Biochemist: The target is a guanylate kinase-like domain-containing protein, possibly just one domain of it.

Target sequence: MAGPYIFIFTGTSGSGRKTMAHRIGKELGIKHVSSYTTRPPRDSEPPDRDYHYIEQERFDRMNASGDFIETAVIHKHHYGIRTHELTDLLSEGKHVYMILNSDGASLIKKLYGEQVVRIFLYVEKRTVIERLEAKGLPAEVINSYMSIYTEEVVYRKQCEHVLENLDLNRTMMKIREAIQSHL

Our starting minibinder, 72 residues long: HAFEFKNVKQLFQFIKDLYEEYGDDADKLLKGADKRAKEMNLSPESYQEAKVTLEFLEEEWDDIDFDYFLSQ

Here is the predicted structure of the unmutated complex.
Amino acid sequence: MAGPYIFIFTGTSGSGRKTMAHRIGKELGIKHVSSYTTRPPRDSEPPDRDYHYIEQERFDRMNASGDFIETAVIHKHHYGIRTHELTDLLSEGKHVYMILNSDGASLIKKLYGEQVVRIFLYVEKRTVIERLEAKGLPAEVINSYMSIYTEEVVYRKQCEHVLENLDLNRTMMKIREAIQSHL
Amino acid sequence: HAFEFKNVKQLFQFIKDLYEEYGDDADKLLKGADKRAKEMNLSPESYQEAKVTLEFLEEEWDDIDFDYFLSQ
């Protein structure tokens, strides 16, 4: 009756959504389904944590074979969610988590309906601005960042759980409660 | 005639060009930023803006879609 579920971590940039998702997924034994990308990994980026990094030629072959649920292009780099990676785990009765922006979260919710539980993490706008100012960022950079924040924060109204990330332990407790309420 | 960034797009383009050439090795990026700033006669103020922004991106990169942010 209950599940399997797709837990989607989304929220505003700078909210710690990736860190919290990976930590709770490890704690609860929930498998990560990550996107594929043609963007090269950054030297500071943990290999294979957030993306499957592949060459453009392989991405094109996979796309031509219909392997992706959805693809996107962001600044010349391709991103895709592989259908079989998601559906194989679901067919085994396994819960999964994904980390997606609002566009990706909306698509998966449209496709999988009630199986999808969106967990929106945020930090209040005023706090974000104060942190950016404390770092000495130029006002125009802060404005650009907050423009993205403004676009992102609207999505919380469509999410099943909306959580402010003020404190690591308290936020982890609230995420755990939210996920377990569905299990 | 020191060059100043007229808008954030010029600042972001400067940073994008550094990542394309040097990857995200922090030492290479900072040295590359200094080299390019000298080549284009970038004002000290604009260079400082680029440097602080670059350091922020390296620090926050895990929680920001880097390509999306710089495409603004």

Where does it sit?

Structural biologist: Across the target's charged loop around R42, the region around H75, and a largely hydrophobic patch including L137, V141, Y145 and I148. Every structure and outcome here is computed, not measured.

Biochemist: What's your best estimate: does the binder swap D67→S strengthen, weaken or preserve binding?

Structural biologist: Preserves it, by this estimate. D67 hydrogen-bonds to target Y79, whereas serine only grazes H75 and K76. New hydrogen bonds elsewhere may compensate. The starting design remains the current lead.

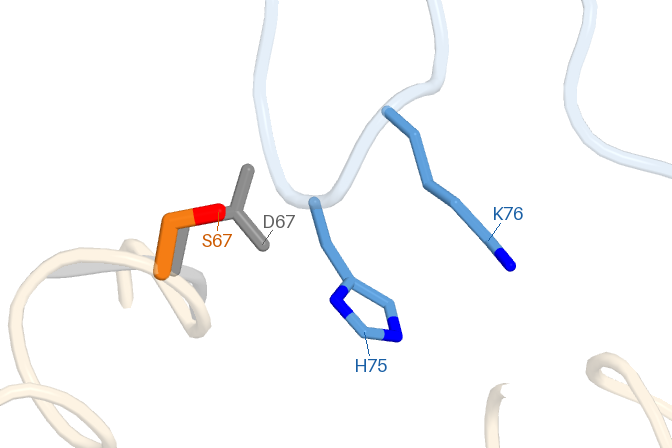
D67→S near target H75 and K76, with the old side chain gray, the new one orange and target residues blue. Dashes in these pictures mark polar contacts in a single prediction; the discussion ignores those that don't recur across predictions.

Biochemist: Is the F56→W mutant better, worse or the same?

Structural biologist: Better, as predicted binding goes, and it becomes the current lead. Both rings lie against target L132, K135, L137 and Y145, so the larger indole probably fills this patch more fully. Binder D63 also gains a backbone hydrogen bond to target G14.

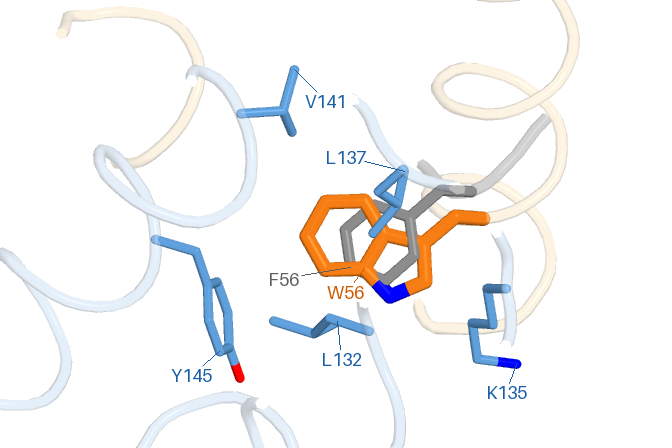
F56→W among target L132, K135, L137 and Y145.

Biochemist: Does E4→K + A26→P + W61→K improve binding?

Structural biologist: No; predicted binding is neither better nor worse, so the lead stays. Positions 4 and 26 make no lasting target contact before or after. Position 61 trades contact with target R42 and E45 for S44.

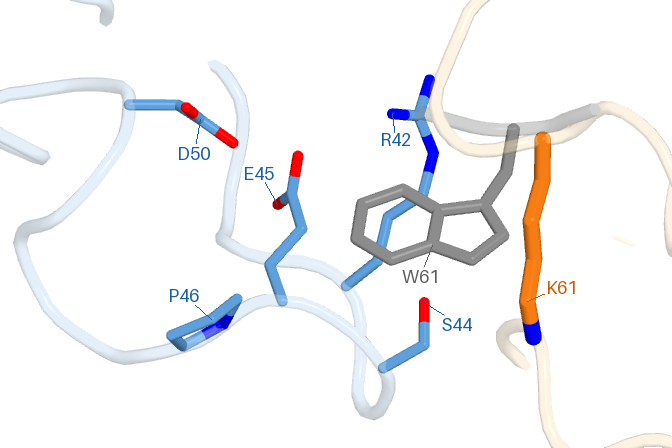
W61→K beside target R42, S44 and E45.

Biochemist: Would K16→R + D24→N + E49→K strengthen, weaken or preserve binding?

Structural biologist: Strengthen it, by this estimate, and all three carry forward. R16 rests against target H75, which lysine only brushed. N24 gives up a salt bridge with target R42 but hydrogen-bonds to the backbone of P40 and P41. K49 keeps contact with target P138 and adds a salt bridge to E140. That charge pairing looks helpful, but this mutant can't apportion credit.

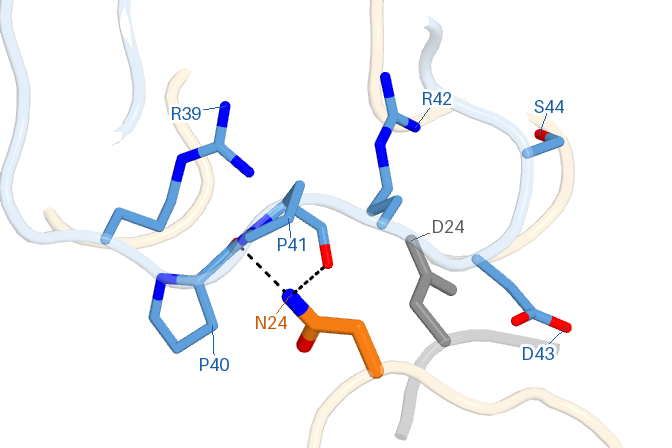
D24→N beside target P40, P41, R42 and D43.

Biochemist: How does V8→H compare with the current lead?

Structural biologist: Worse, in the prediction. In the binder's first helix, valine touches target E140 and V141; histidine touches E140 and S144. Losing the hydrophobic contact with V141 may be the cost.

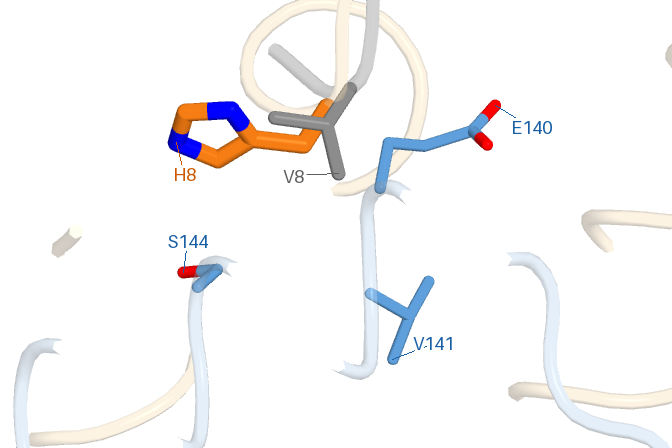
V8→H near target E140, V141 and S144.

Biochemist: Is D67→E an improvement?

Structural biologist: No; modelled binding is about level, so D67 stays. The longer acid keeps the hydrogen bonds to target H77 and Y79 and also reaches R39 and H75, while binder N24 and Y68 lose hydrogen bonding.

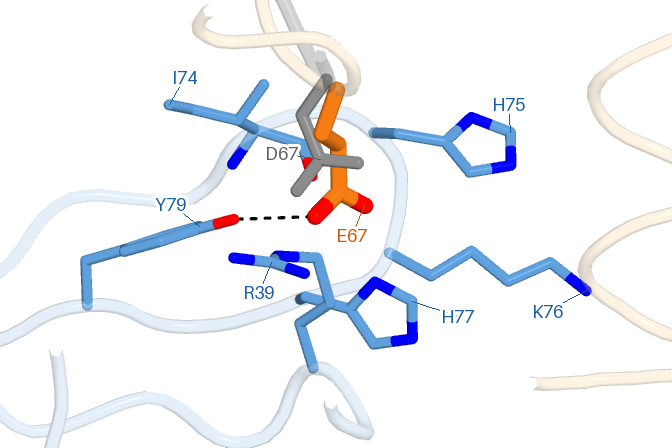
D67→E among target R39, H75, H77 and Y79.

Biochemist: What's your estimate for W61→R?

Structural biologist: It strengthens predicted binding and becomes the current lead. In this binder loop, tryptophan leans on target R42. Arginine hydrogen-bonds to R42 through its own backbone, and also bonds to the backbone of target S44. Those polar contacts may matter more than charge, since the mutant containing lysine here brought no gain.

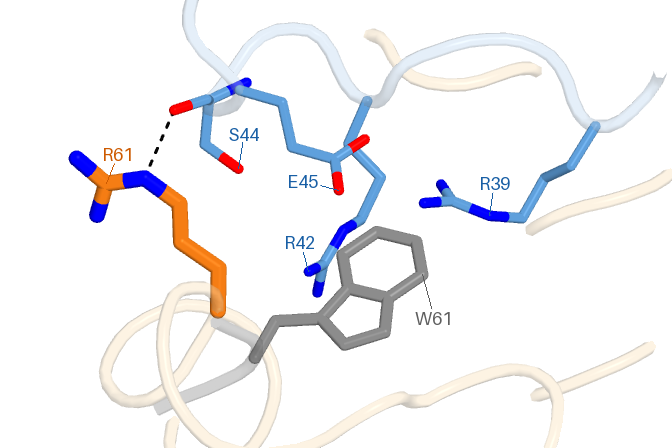
W61→R beside target R42 and S44.

Biochemist: Is R16→E better, worse or the same?

Structural biologist: Far worse, by prediction. Glutamate keeps contact with target H75, even adding a hydrogen bond there and a salt bridge to K76, so its own contacts don't explain the drop. Losses elsewhere may contribute, including the bonds from binder E20 and R61 to target H75 and R42.

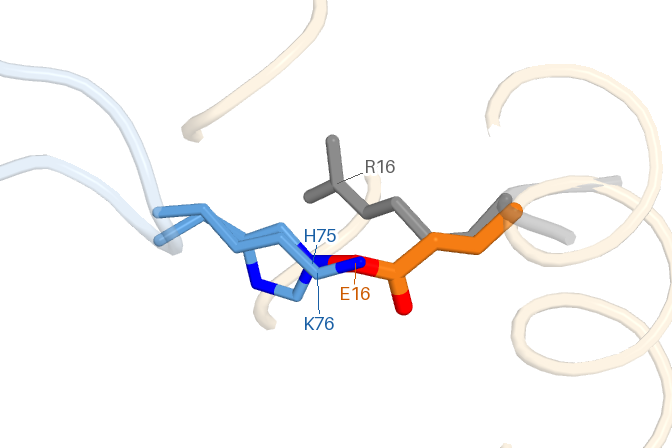
R16→E beside target H75 and K76.

Biochemist: Does F69→W improve binding?

Structural biologist: No, a large predicted regression. Either ring, in the binder's fourth helix, meets target V141, Y145 and I148. But binder E20 loses its bond to target H75, and binder E58 and R61 lose theirs to target R42. Perhaps the extra bulk shifts the binder.

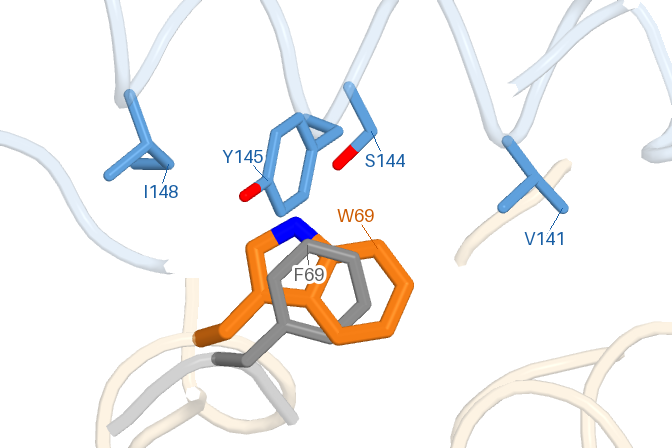
F69→W against target V141, Y145 and I148.

Biochemist: What would E20→D + N24→H + F66→R do to binding?

Structural biologist: Weaken it, by this estimate. The shorter D20 keeps the salt bridge to target K76 but loses the hydrogen bond to H75. H24 loses a backbone bond to target D43. R66 puts positive charge beside target R39 and R42, where phenylalanine nestled. Any of these could contribute.

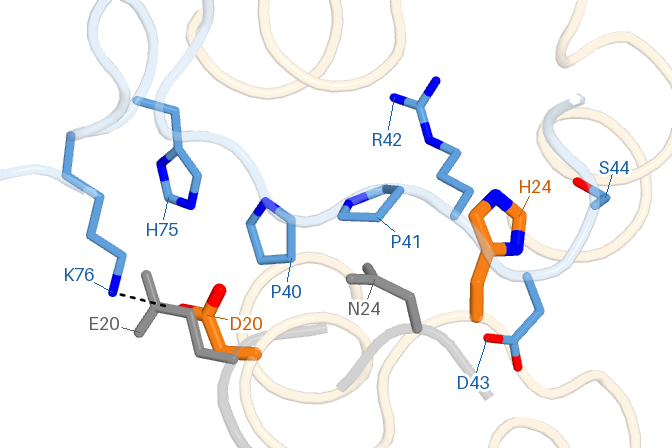
N24→H + E20→D near target R42, D43, H75 and K76.

Biochemist: How does D62→N compare with the lead?

Structural biologist: Worse, as modelled. Binder D62 lies near target D50, a like charge, but forms a salt bridge with R49. Neutral asparagine only skims target K18 and R49, suggesting the bridge outweighs the repulsion.

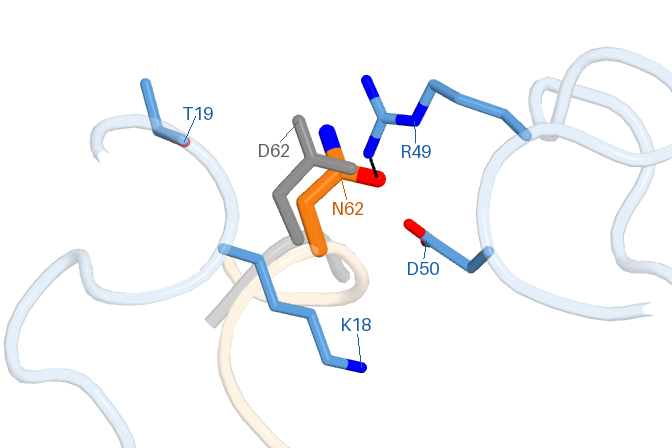
D62→N near target K18, R49 and D50.

Biochemist: Is E60→N an improvement?

Structural biologist: No; expected binding is about the same, and E60 stays. Asparagine loses the salt bridge to target K135 and finds no stable partner. Binder E59 also pairs with that lysine, which may make E60 dispensable.

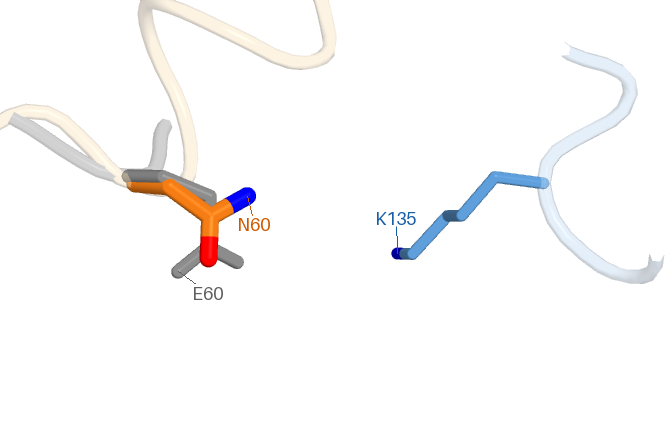
E60→N near target K135.

Biochemist: Does F66→V + D67→E + F69→L strengthen, weaken or preserve binding?

Structural biologist: Weakens, by this estimate. V66 loses most of the ring's contact with target R39 and R42. E67 forms salt bridges with those arginines but drops the hydrogen bonds to target H77 and Y79. L69 trades target V141 for S144. D67→E alone was neutral in an earlier lead, so I suspect the lost rings.

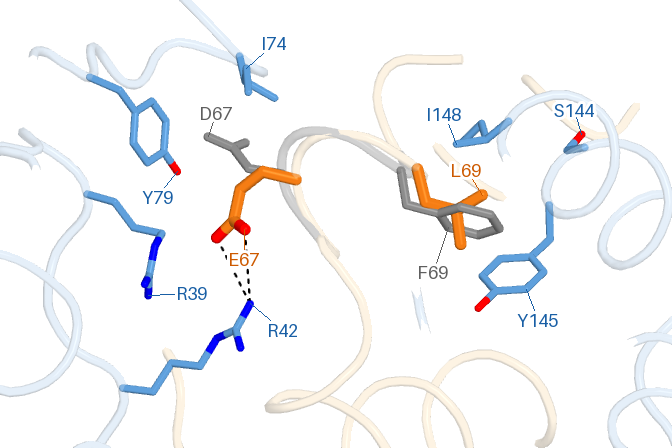
D67→E + F69→L with target R39, R42, Y79, S144 and Y145.

Biochemist: Is N24→D + F66→I + F69→L better, worse or the same?

Structural biologist: Worse, in the prediction. D24 hydrogen-bonds to the backbone of target D43 but brings like charges together. I66 has no sustained target contact, and L69 again leaves target V141. Their separate costs are unknown.

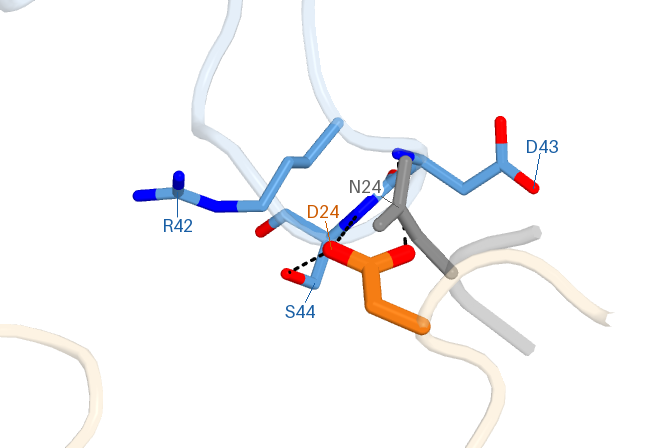
N24→D beside target R42, D43 and S44.

Biochemist: Does K49→Y improve binding?

Structural biologist: No, a large computed regression. Tyrosine, in the binder's third helix, still touches target P138 but cannot form lysine's salt bridge to E140. The bonds from binder E58 and R61 to target R42 also disappear. The charge pair may help hold the binder in place.

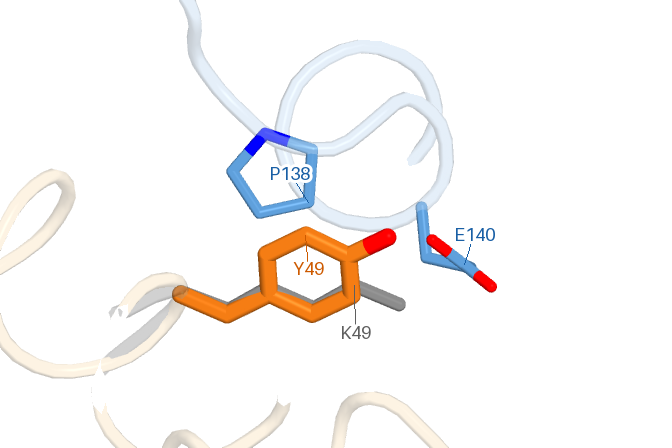
K49→Y beside target P138 and E140.

Biochemist: What's your estimate for D63→K?

Structural biologist: It preserves predicted binding, and the lead is unchanged. Both residues touch target G14 and bond to it backbone to backbone, which probably explains why reversing the charge matters little.

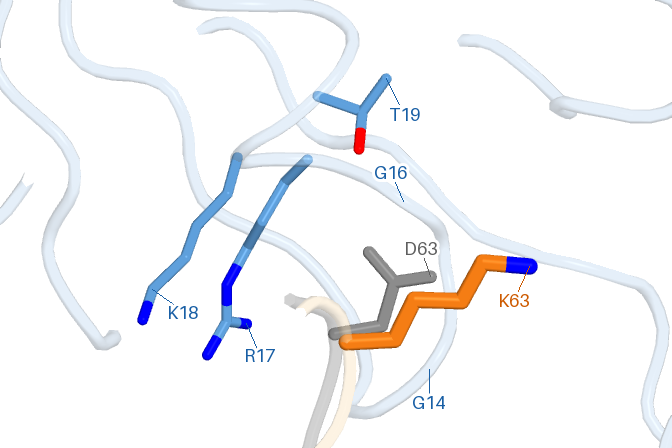
D63→K near target G14, G16 and K18.

Biochemist: How does F69→V compare with the current lead?

Structural biologist: Worse, as modelled. Valine keeps contact with target Y145 but loses V141 and I148, so it seems too small to span the patch.

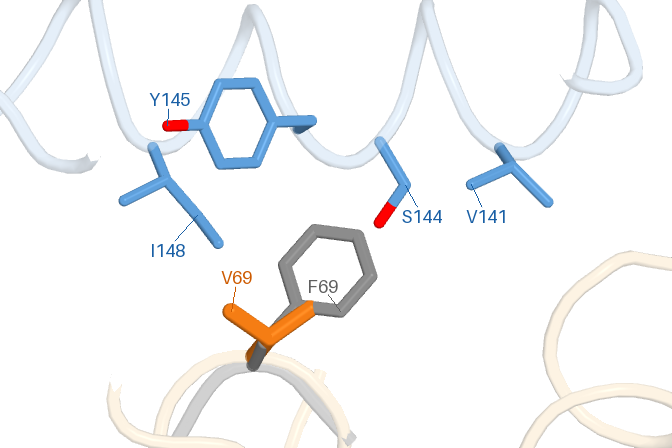
F69→V near target V141, Y145 and I148.

Biochemist: Which design comes out best overall?

Structural biologist: The one carrying K16→R + D24→N + E49→K + F56→W + W61→R. It is predicted to bind far better than the start, with a confidently modelled interface.

Its sequence: HAFEFKNVKQLFQFIRDLYEEYGNDADKLLKGADKRAKEMNLSPESYQKAKVTLEWLEEERDDIDFDYFLSQ

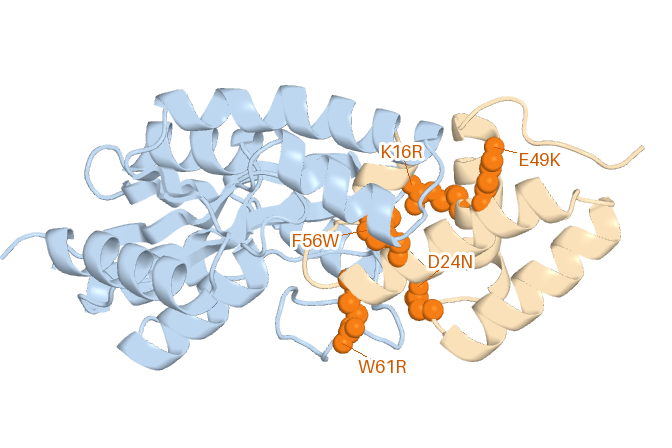
The final complex, with the target pale blue, the binder pale orange and side chains that differ from the start as orange spheres.

Biochemist: So what does this target want from a binder?

Structural biologist: The predictions favor well-fitted hydrophobic side chains against the target's patch from L132 to I148: tryptophan at binder position 56, phenylalanine at 69 and valine at 8. Around these, they favor lysine at 49 facing target E140, aspartate at 62 facing target R49, and arginine at 61 hydrogen-bonding to the target's R42 loop. Arginine far outperforms glutamate at 16. Binder E20, N24 and F66 look worth keeping, though that evidence comes only from combined swaps.

Positions 60, 63 and 67 tolerate the single swaps tried. The predictions argue against enlarging or shrinking F69, putting histidine at 8, reversing the charge at 16, or removing it at 49 or 62.